Nanobody substitutions against a Gp138 domain protein

The target is a phage protein Gp138 N-terminal domain-containing protein from Hyphomicrobiales, and the sequence here may cover only one domain.

Target sequence: MAIDVREAFDDGEETLRSAIEGHLANLWTAVPARIVSHDGATGKAVLQPSVKIRRRKPDGTQDWISLPQLADVPVHFPHGGGVTMTFPVEAGDEALVVFASRSIDAWAQSGGEQQQVDARMHSLSDGFAFVGFRSAPRALANVSTDATQIRSDDGETLISLEPGANVFLKHKATSLEITEASAILRRSLMLVSVTNNRVDLGGLGGSAVQTVAGPSTKVFAIL

Starting nanobody sequence: QVQLVESGGALVQPGGSLRLSCAASGRTSSIRIVRWYRQAPGKEREWVAYIITRPGTTLYEDSVKGRFTISRDDARNTVYLQMNSLKPEDTAVYYCAAEAFTYDSLLEYWGQGTQVTVSS

Folding the sequences together gives this model.
Amino acid sequence: MAIDVREAFDDGEETLRSAIEGHLANLWTAVPARIVSHDGATGKAVLQPSVKIRRRKPDGTQDWISLPQLADVPVHFPHGGGVTMTFPVEAGDEALVVFASRSIDAWAQSGGEQQQVDARMHSLSDGFAFVGFRSAPRALANVSTDATQIRSDDGETLISLEPGANVFLKHKATSLEITEASAILRRSLMLVSVTNNRVDLGGLGGSAVQTVAGPSTKVFAIL
Amino acid sequence: QVQLVESGGALVQPGGSLRLSCAASGRTSSIRIVRWYRQAPGKEREWVAYIITRPGTTLYEDSVKGRFTISRDDARNTVYLQMNSLKPEDTAVYYCAAEAFTYDSLLEYWGQGTQVTVSS
């Protein structure tokens, strides 16, 4: 009696597929996470991954359980050429954690090119946190399509750089605007305006400021 | 250099809505800020809302906050004042004004005004 080769290969192929799937389930590339705590002195954070994993219970049913918290995760801040942009990272902030292909312990301690001190690959222990990746409920509203901005989420406080237009800073009713032709400091209706030909104090359309040499031809003030 | 023309003023019942327009012409790219003012009979002119054209920051006087919305349409060079939940005390002549550059000076330009009347 001959054994069907396709039945034998089908059983072997299913075993191989199951082994590959099991291995891939432990291969971590990136997960969304939230900040649990951040240590500004060390630049590291504790994060809770925001995806759950499936667990098979002893009765054969499945449930969803949380991944373990990730400790001692370096936090990314944009940096280059001797300047860094930092953020006041707080608990609840959302991030993407990206996992290194190999153990980062030696690099994290000493920098530079390092030998691996552990055989881990694609491990939850070797993450880098990138703050600012947000879920849809926490997406930033009213994102400018015309300017680069550094801003509070509510938009009440911002720095704006719009190519061909201006540099603009504000907090609520107080602002500083720089254009090709002017600099304007403003608090509601109060202003100081500097152009090529004149300085206006307090508002537009003022009178020449008196000097010991007579009325200014450059500085004007509202009464 | 900049000319402003208001439109949209009308008689409206309390609780009604109205949209005012401020159409700008001339050197419109030189406009830095547009404001709506109003002047009720026997009262001094008061500001209502303004928009700093770049980056589009808006501010409102407390009595109109939440009821009025200022916006702009760059393609039409027009600034709007959407007025909702109108009250009799909103009755006034509404003016738009713009701060705009001439060659080397920042100047303020005014429209002619449009009458808004809120009454039963």

The site spans several strands and their loops. The target's strands carry charged E162, E177 and R186 alongside nonpolar F168 and I184, while its loops supply T179 to S182, S188, L189, T195 to R198 and L204.

All structures and binding outcomes here come from computation, not measurement. Each candidate is made from the best design so far, called the reference, and compared with it. Substitutions are always in the binder, and numbering runs sequentially along each chain rather than following an antibody scheme.

Problem: Does T57D/D104Y weaken or strengthen predicted binding to the target?

Solution: It weakens it. In the starting design, T57 in CDR2 rests against target K170, while D104 in CDR3 hydrogen-bonds to target T195 and N197. The candidate has no reliable modelled placement, and the loss cannot be assigned to either substitution.

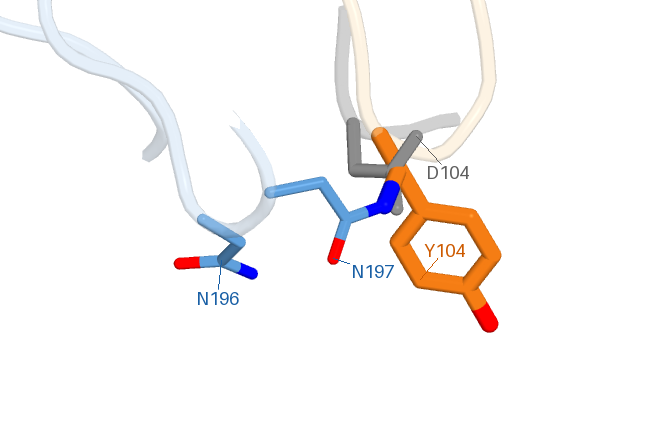
D104Y near target N196 and N197, with the old side chain gray, the new one orange and target residues blue. Here and below, any dashes link polar atoms that lie close in one sampled model; the description keeps to bonds found in a majority of the models.

Problem: We are deciding which designs to keep, so should R32L/Y50L bind worse than the reference?

Solution: Yes, it is predicted to bind far worse. R32 in CDR1 forms a salt bridge with target E177, and Y50 in CDR2 only grazes target A173 and S188. The candidate finds no convincing fit. Leucine cannot keep the salt bridge, a plausible cause, though Y50L may contribute.

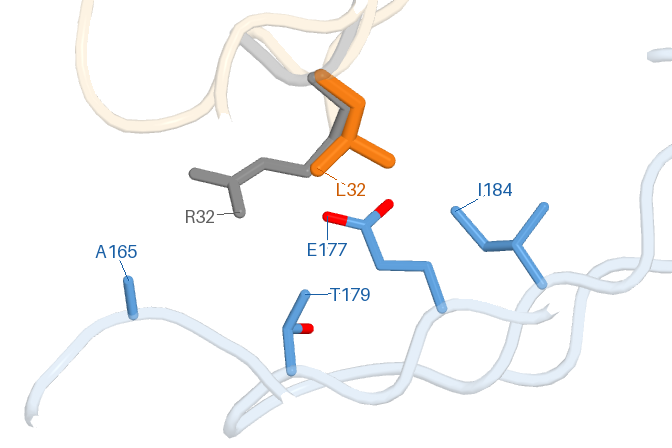
R32L with target A165, E177, T179 and I184.

Problem: May I ask whether I33L/S105A is bad news for binding?

Solution: No, the prediction is good news. Leucine at CDR1 position 33 lies against target R186 as isoleucine does, and alanine at CDR3 position 105 skims target T195 and R198 as serine does. Binder Y50 now settles against target S188, which may reflect a closer fit, but the contacts do not show which substitution helps. This candidate becomes the reference.

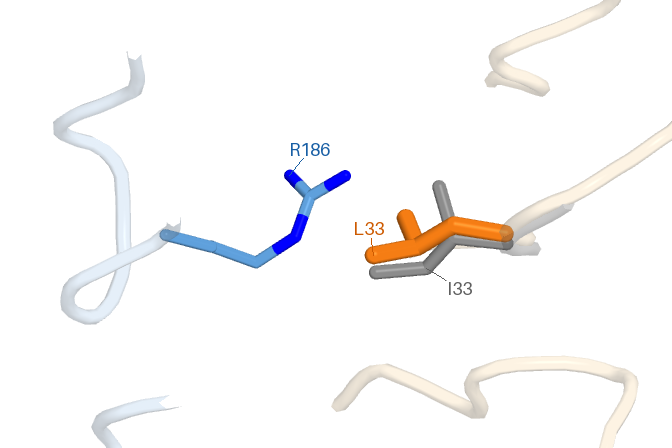
I33L beside target R186.

Problem: True or false: relative to the reference, A100V/Y103D would favor binding.

Solution: False; predicted binding is about the same. Neither CDR3 residue has a lasting target contact in the reference. V100 adds none and D103 only brushes target N197, so little seems to be gained or lost. The reference stays.

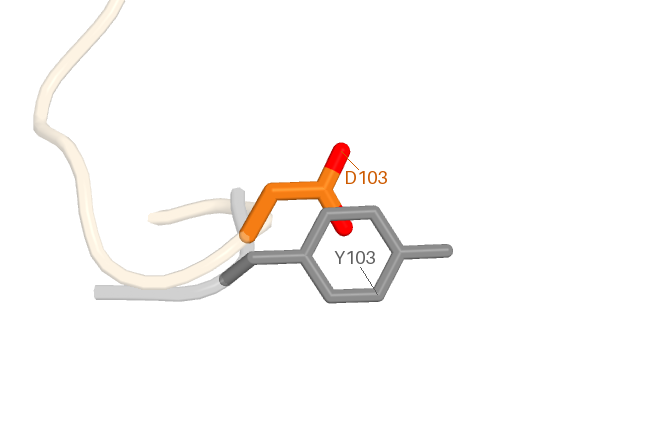
Y103D, with no target residue close enough to draw.

Problem: I'm worried R32Y/A105Y might wreck binding. Should I be?

Solution: Yes, binding is predicted to worsen greatly. Tyrosine lacks the charge that pairs R32 with target E177, and A105Y adds bulk where alanine lightly meets target T195 and R198. Either could matter, but there is no dependable structure to inspect.

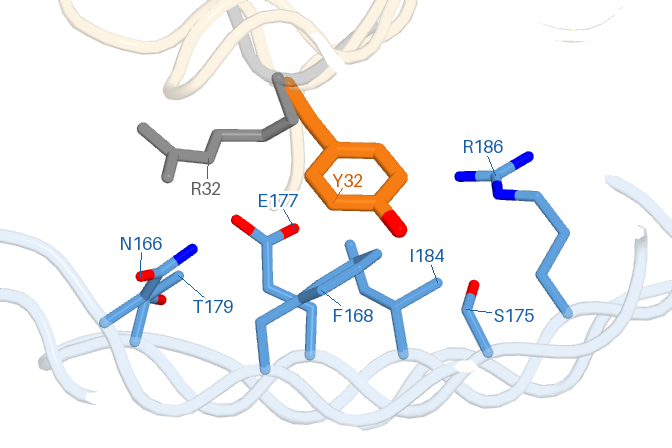
R32Y with target residues including E177, T179 and I184.

Problem: Does R54K/P55N weaken or strengthen binding?

Solution: It weakens predicted binding sharply. In CDR2, R54 makes a salt bridge with target E162 and a backbone hydrogen bond to target N166, while P55 sits against target F168. Lysine keeps the charge with less reach, and asparagine gives up proline's rigid ring. Either might explain why the candidate cannot be placed with confidence.

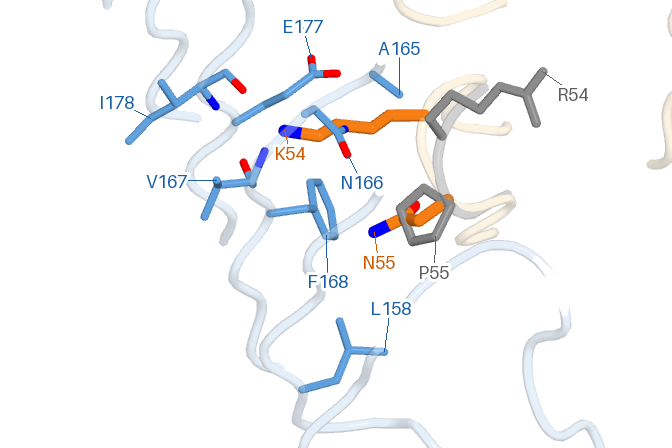
R54K/P55N with target residues including A165, N166 and F168.

Problem: In choosing what to keep, should we expect L33G/Y50V to bind worse than the reference?

Solution: Yes, the prediction is much worse. L33 leans on target R186 and Y50 on target S188. Both replacements are smaller and may leave gaps, and glycine may loosen CDR1, though no clear binding arrangement emerges to confirm this.

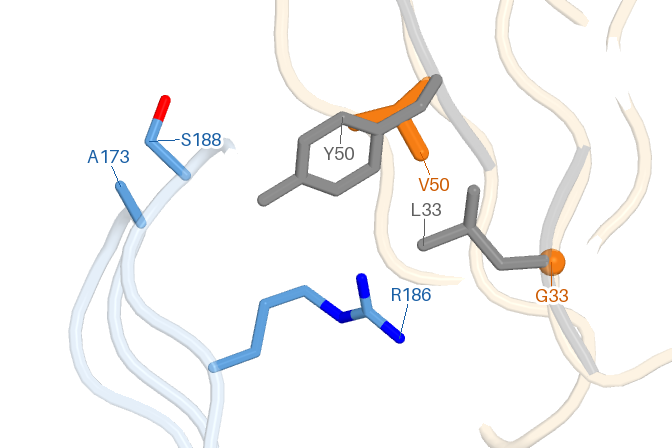
L33G/Y50V with target A173, R186 and S188.

Problem: If you don't mind my asking, is Y50H/R54H bad news for binding?

Solution: No, it is predicted to be neither good nor bad. H50 keeps only a faint contact with target S188. H54 trades the salt bridge to target E162 for a hydrogen bond, lies against target E162 and A165, and retains the backbone bond to target N166. A suitable polar contact apparently can stand in for the charge pair. Neither substitution is kept.

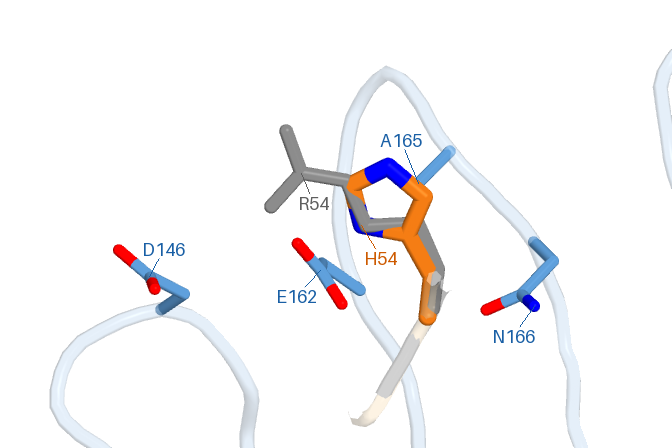
R54H with target D146, E162, A165 and N166.

Problem: True or false: E99L would favor binding relative to the reference.

Solution: False; it is predicted to disfavor binding strongly. E99 in CDR3 forms a salt bridge with target R186 and touches target L204. Leucine could offer nonpolar contact but cannot balance the arginine's charge, and the candidate has no trustworthy placement. This single substitution suggests that the charge pair is central.

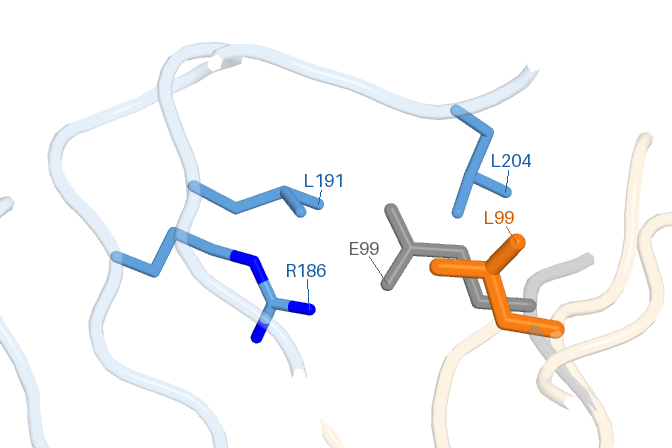
E99L with target R186, L191 and L204.

Problem: I'm worried R32L/E108R might ruin binding. Should I be?

Solution: Yes, predicted binding falls steeply. The substitutions remove the positive partner of target E177 and reverse the charge at CDR3 position 108, which hardly reaches target L204. No credible complex results. The lost salt bridge is the likelier cause, although it is not isolated.

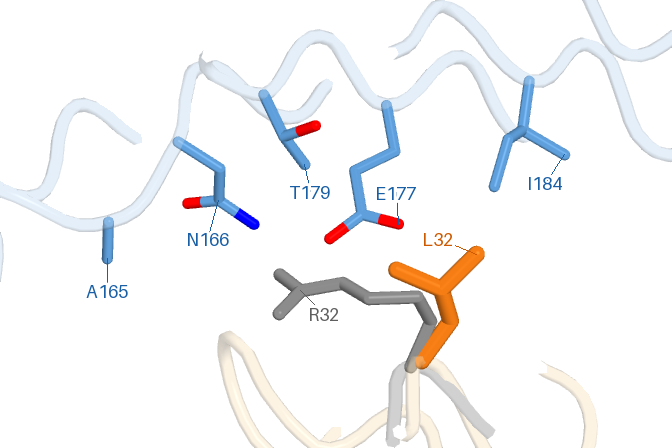
R32L with target A165, N166, E177, T179 and I184.

Problem: Does P55G/T57D weaken or strengthen binding?

Solution: It greatly weakens modelled binding. P55 and T57 both lie against target F168, and T57 also meets target K170. Aspartate might seem a good partner for that lysine, yet the candidate's position is left uncertain. Losing nonpolar cover for the aromatic ring, or stiffness in CDR2, may outweigh any attraction.

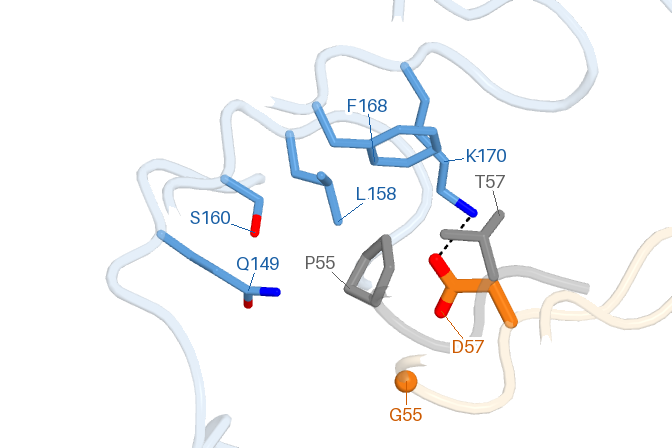
P55G/T57D with target Q149, L158, S160, F168 and K170.

Problem: As we sort the designs, should D104E bind worse than the reference?

Solution: No, it is expected to bind about as well. Glutamate preserves aspartate's backbone hydrogen bond to target T195 and its contact with target N197. The extra length seems to fit without adding anything, so D104 stays.

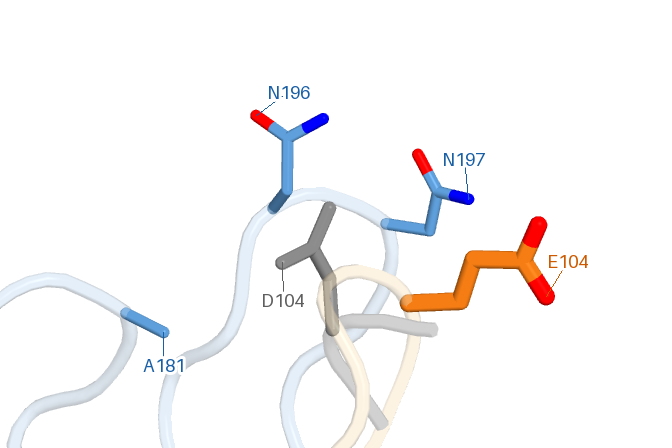
D104E with target A181, N196 and N197.

Problem: May I ask whether D104S is bad news for binding?

Solution: No, the prediction is neither good nor bad. Serine keeps the same contacts with target T195 and N197 and adds a hydrogen bond to the latter. This position appears not to need a negative charge. The reference is unchanged.

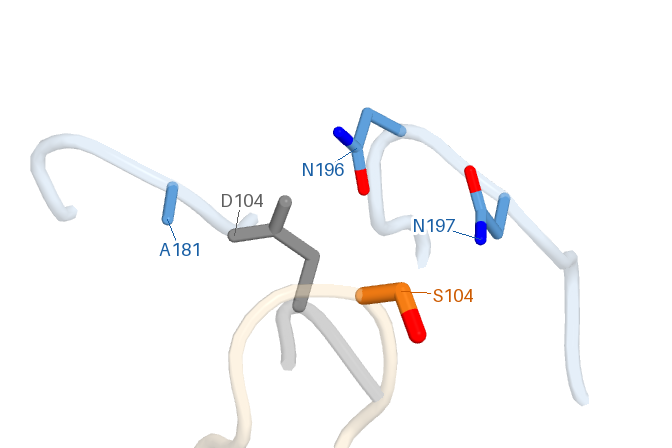
D104S with target A181, N196 and N197.

Problem: True or false: compared with the reference, P55F/D104T would favor binding.

Solution: False; computed binding is far worse. The reference contacts of P55 with target F168, and of D104 with target T195 and N197, give way to an unresolved arrangement. Since position 104 accepts glutamate and serine, suspicion falls on bulky phenylalanine replacing compact proline, but threonine is not cleared.

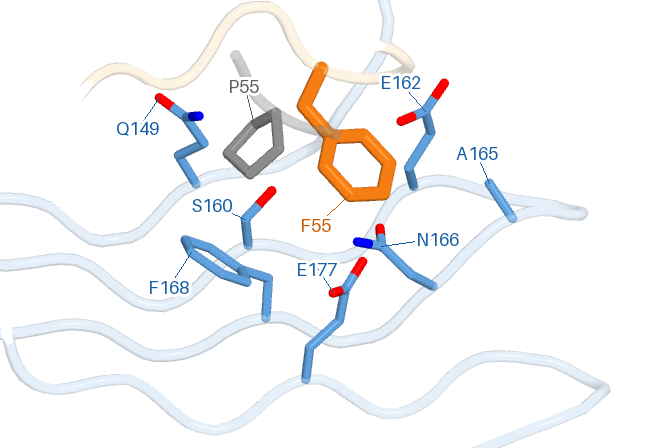
P55F with target residues including S160, E162 and F168.

Problem: I'm worried R54M might wreck binding. Should I be?

Solution: Yes, binding is predicted to worsen severely. Methionine is long, but it can neither replace arginine's salt bridge to target E162 nor donate a side-chain hydrogen bond as histidine does. The candidate has no well-defined fit, which suggests that this glutamate needs a polar partner.

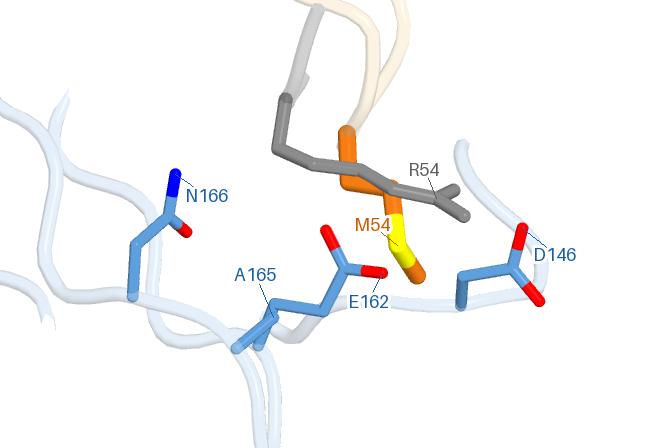
R54M with target D146, E162, A165 and N166.

Problem: Does F101E weaken or strengthen binding?

Solution: It strengthens predicted binding. F101 in CDR3 rests on target S182 and T195, whereas E101 hydrogen-bonds to target T179 and S182 and nestles against target T179 and A181. Binder Y103 also engages, contacting target E180 and A181 and hydrogen-bonding to the former. The loop's hydroxyl groups seem better served by a carboxylate than by a nonpolar ring. F101E joins the reference.

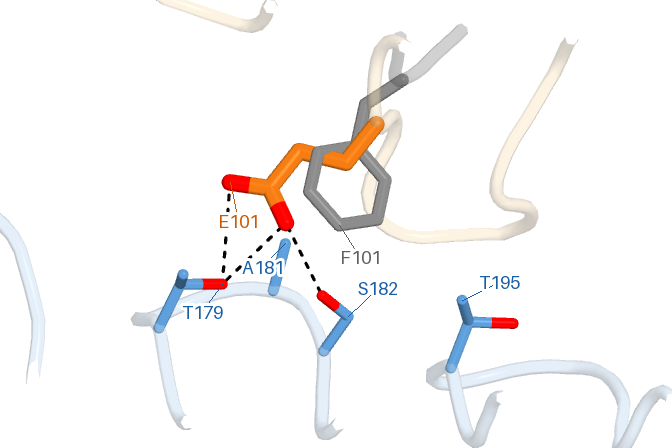
F101E with target T179, A181, S182 and T195.

Problem: We are weighing which designs to keep, so should R35L bind worse than the reference?

Solution: No, it is predicted to bind about the same. R35 in CDR1 presses against target L189 but sits near the like charge of target R186. Leucine removes that charge and scarcely reaches target L189, which binder Y50 now contacts. These effects may cancel, and R35 stays.

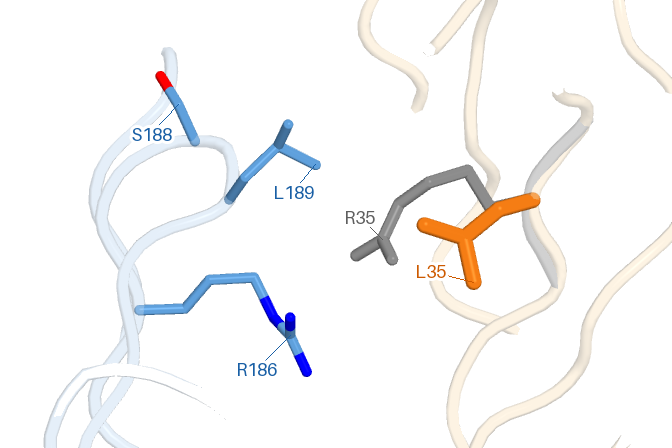
R35L with target R186, S188 and L189.

The best design overall carries I33L/F101E/S105A. It is predicted to bind far better than the start, with moderate confidence in the modelled interface.

Final sequence: QVQLVESGGALVQPGGSLRLSCAASGRTSSIRLVRWYRQAPGKEREWVAYIITRPGTTLYEDSVKGRFTISRDDARNTVYLQMNSLKPEDTAVYYCAAEAETYDALLEYWGQGTQVTVSS

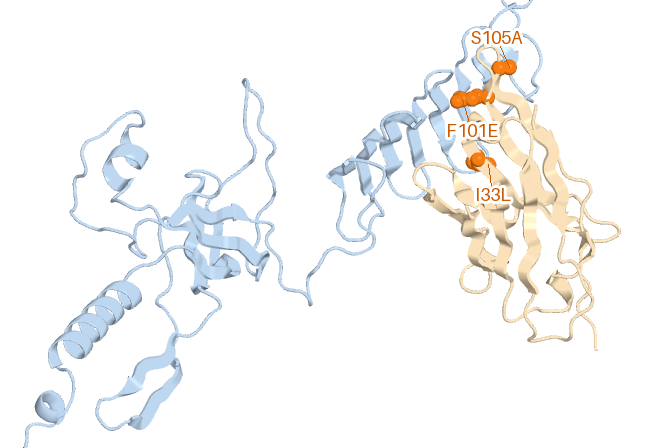
The final complex, with the target pale blue, the binder pale orange and side chains that differ from the start as orange spheres.

The predictions favor a binder that complements the charges on the target's strands. That means glutamate at binder position 99 for target R186, and a hydrogen-bond donor such as arginine or histidine at 54 for target E162. It probably also means arginine at 32 for target E177, although that position is only ever changed alongside another. At the target's T179 to S182 loop, they favor glutamate over phenylalanine at binder position 101, with Y103 adding support.

Around these polar contacts, the favored design keeps I52, P55 and T57 on target F168, L33 on target R186, Y50 on target S188, W47 on target L189, and L106 on target I184 and L204. Binder position 104 tolerates aspartate, glutamate or serine, and 35 tolerates leucine. The predictions argue against nonpolar replacements at 54 and 99 and, on the less direct evidence of paired substitutions, against giving up R32 or P55 or shrinking 33 and 50 together.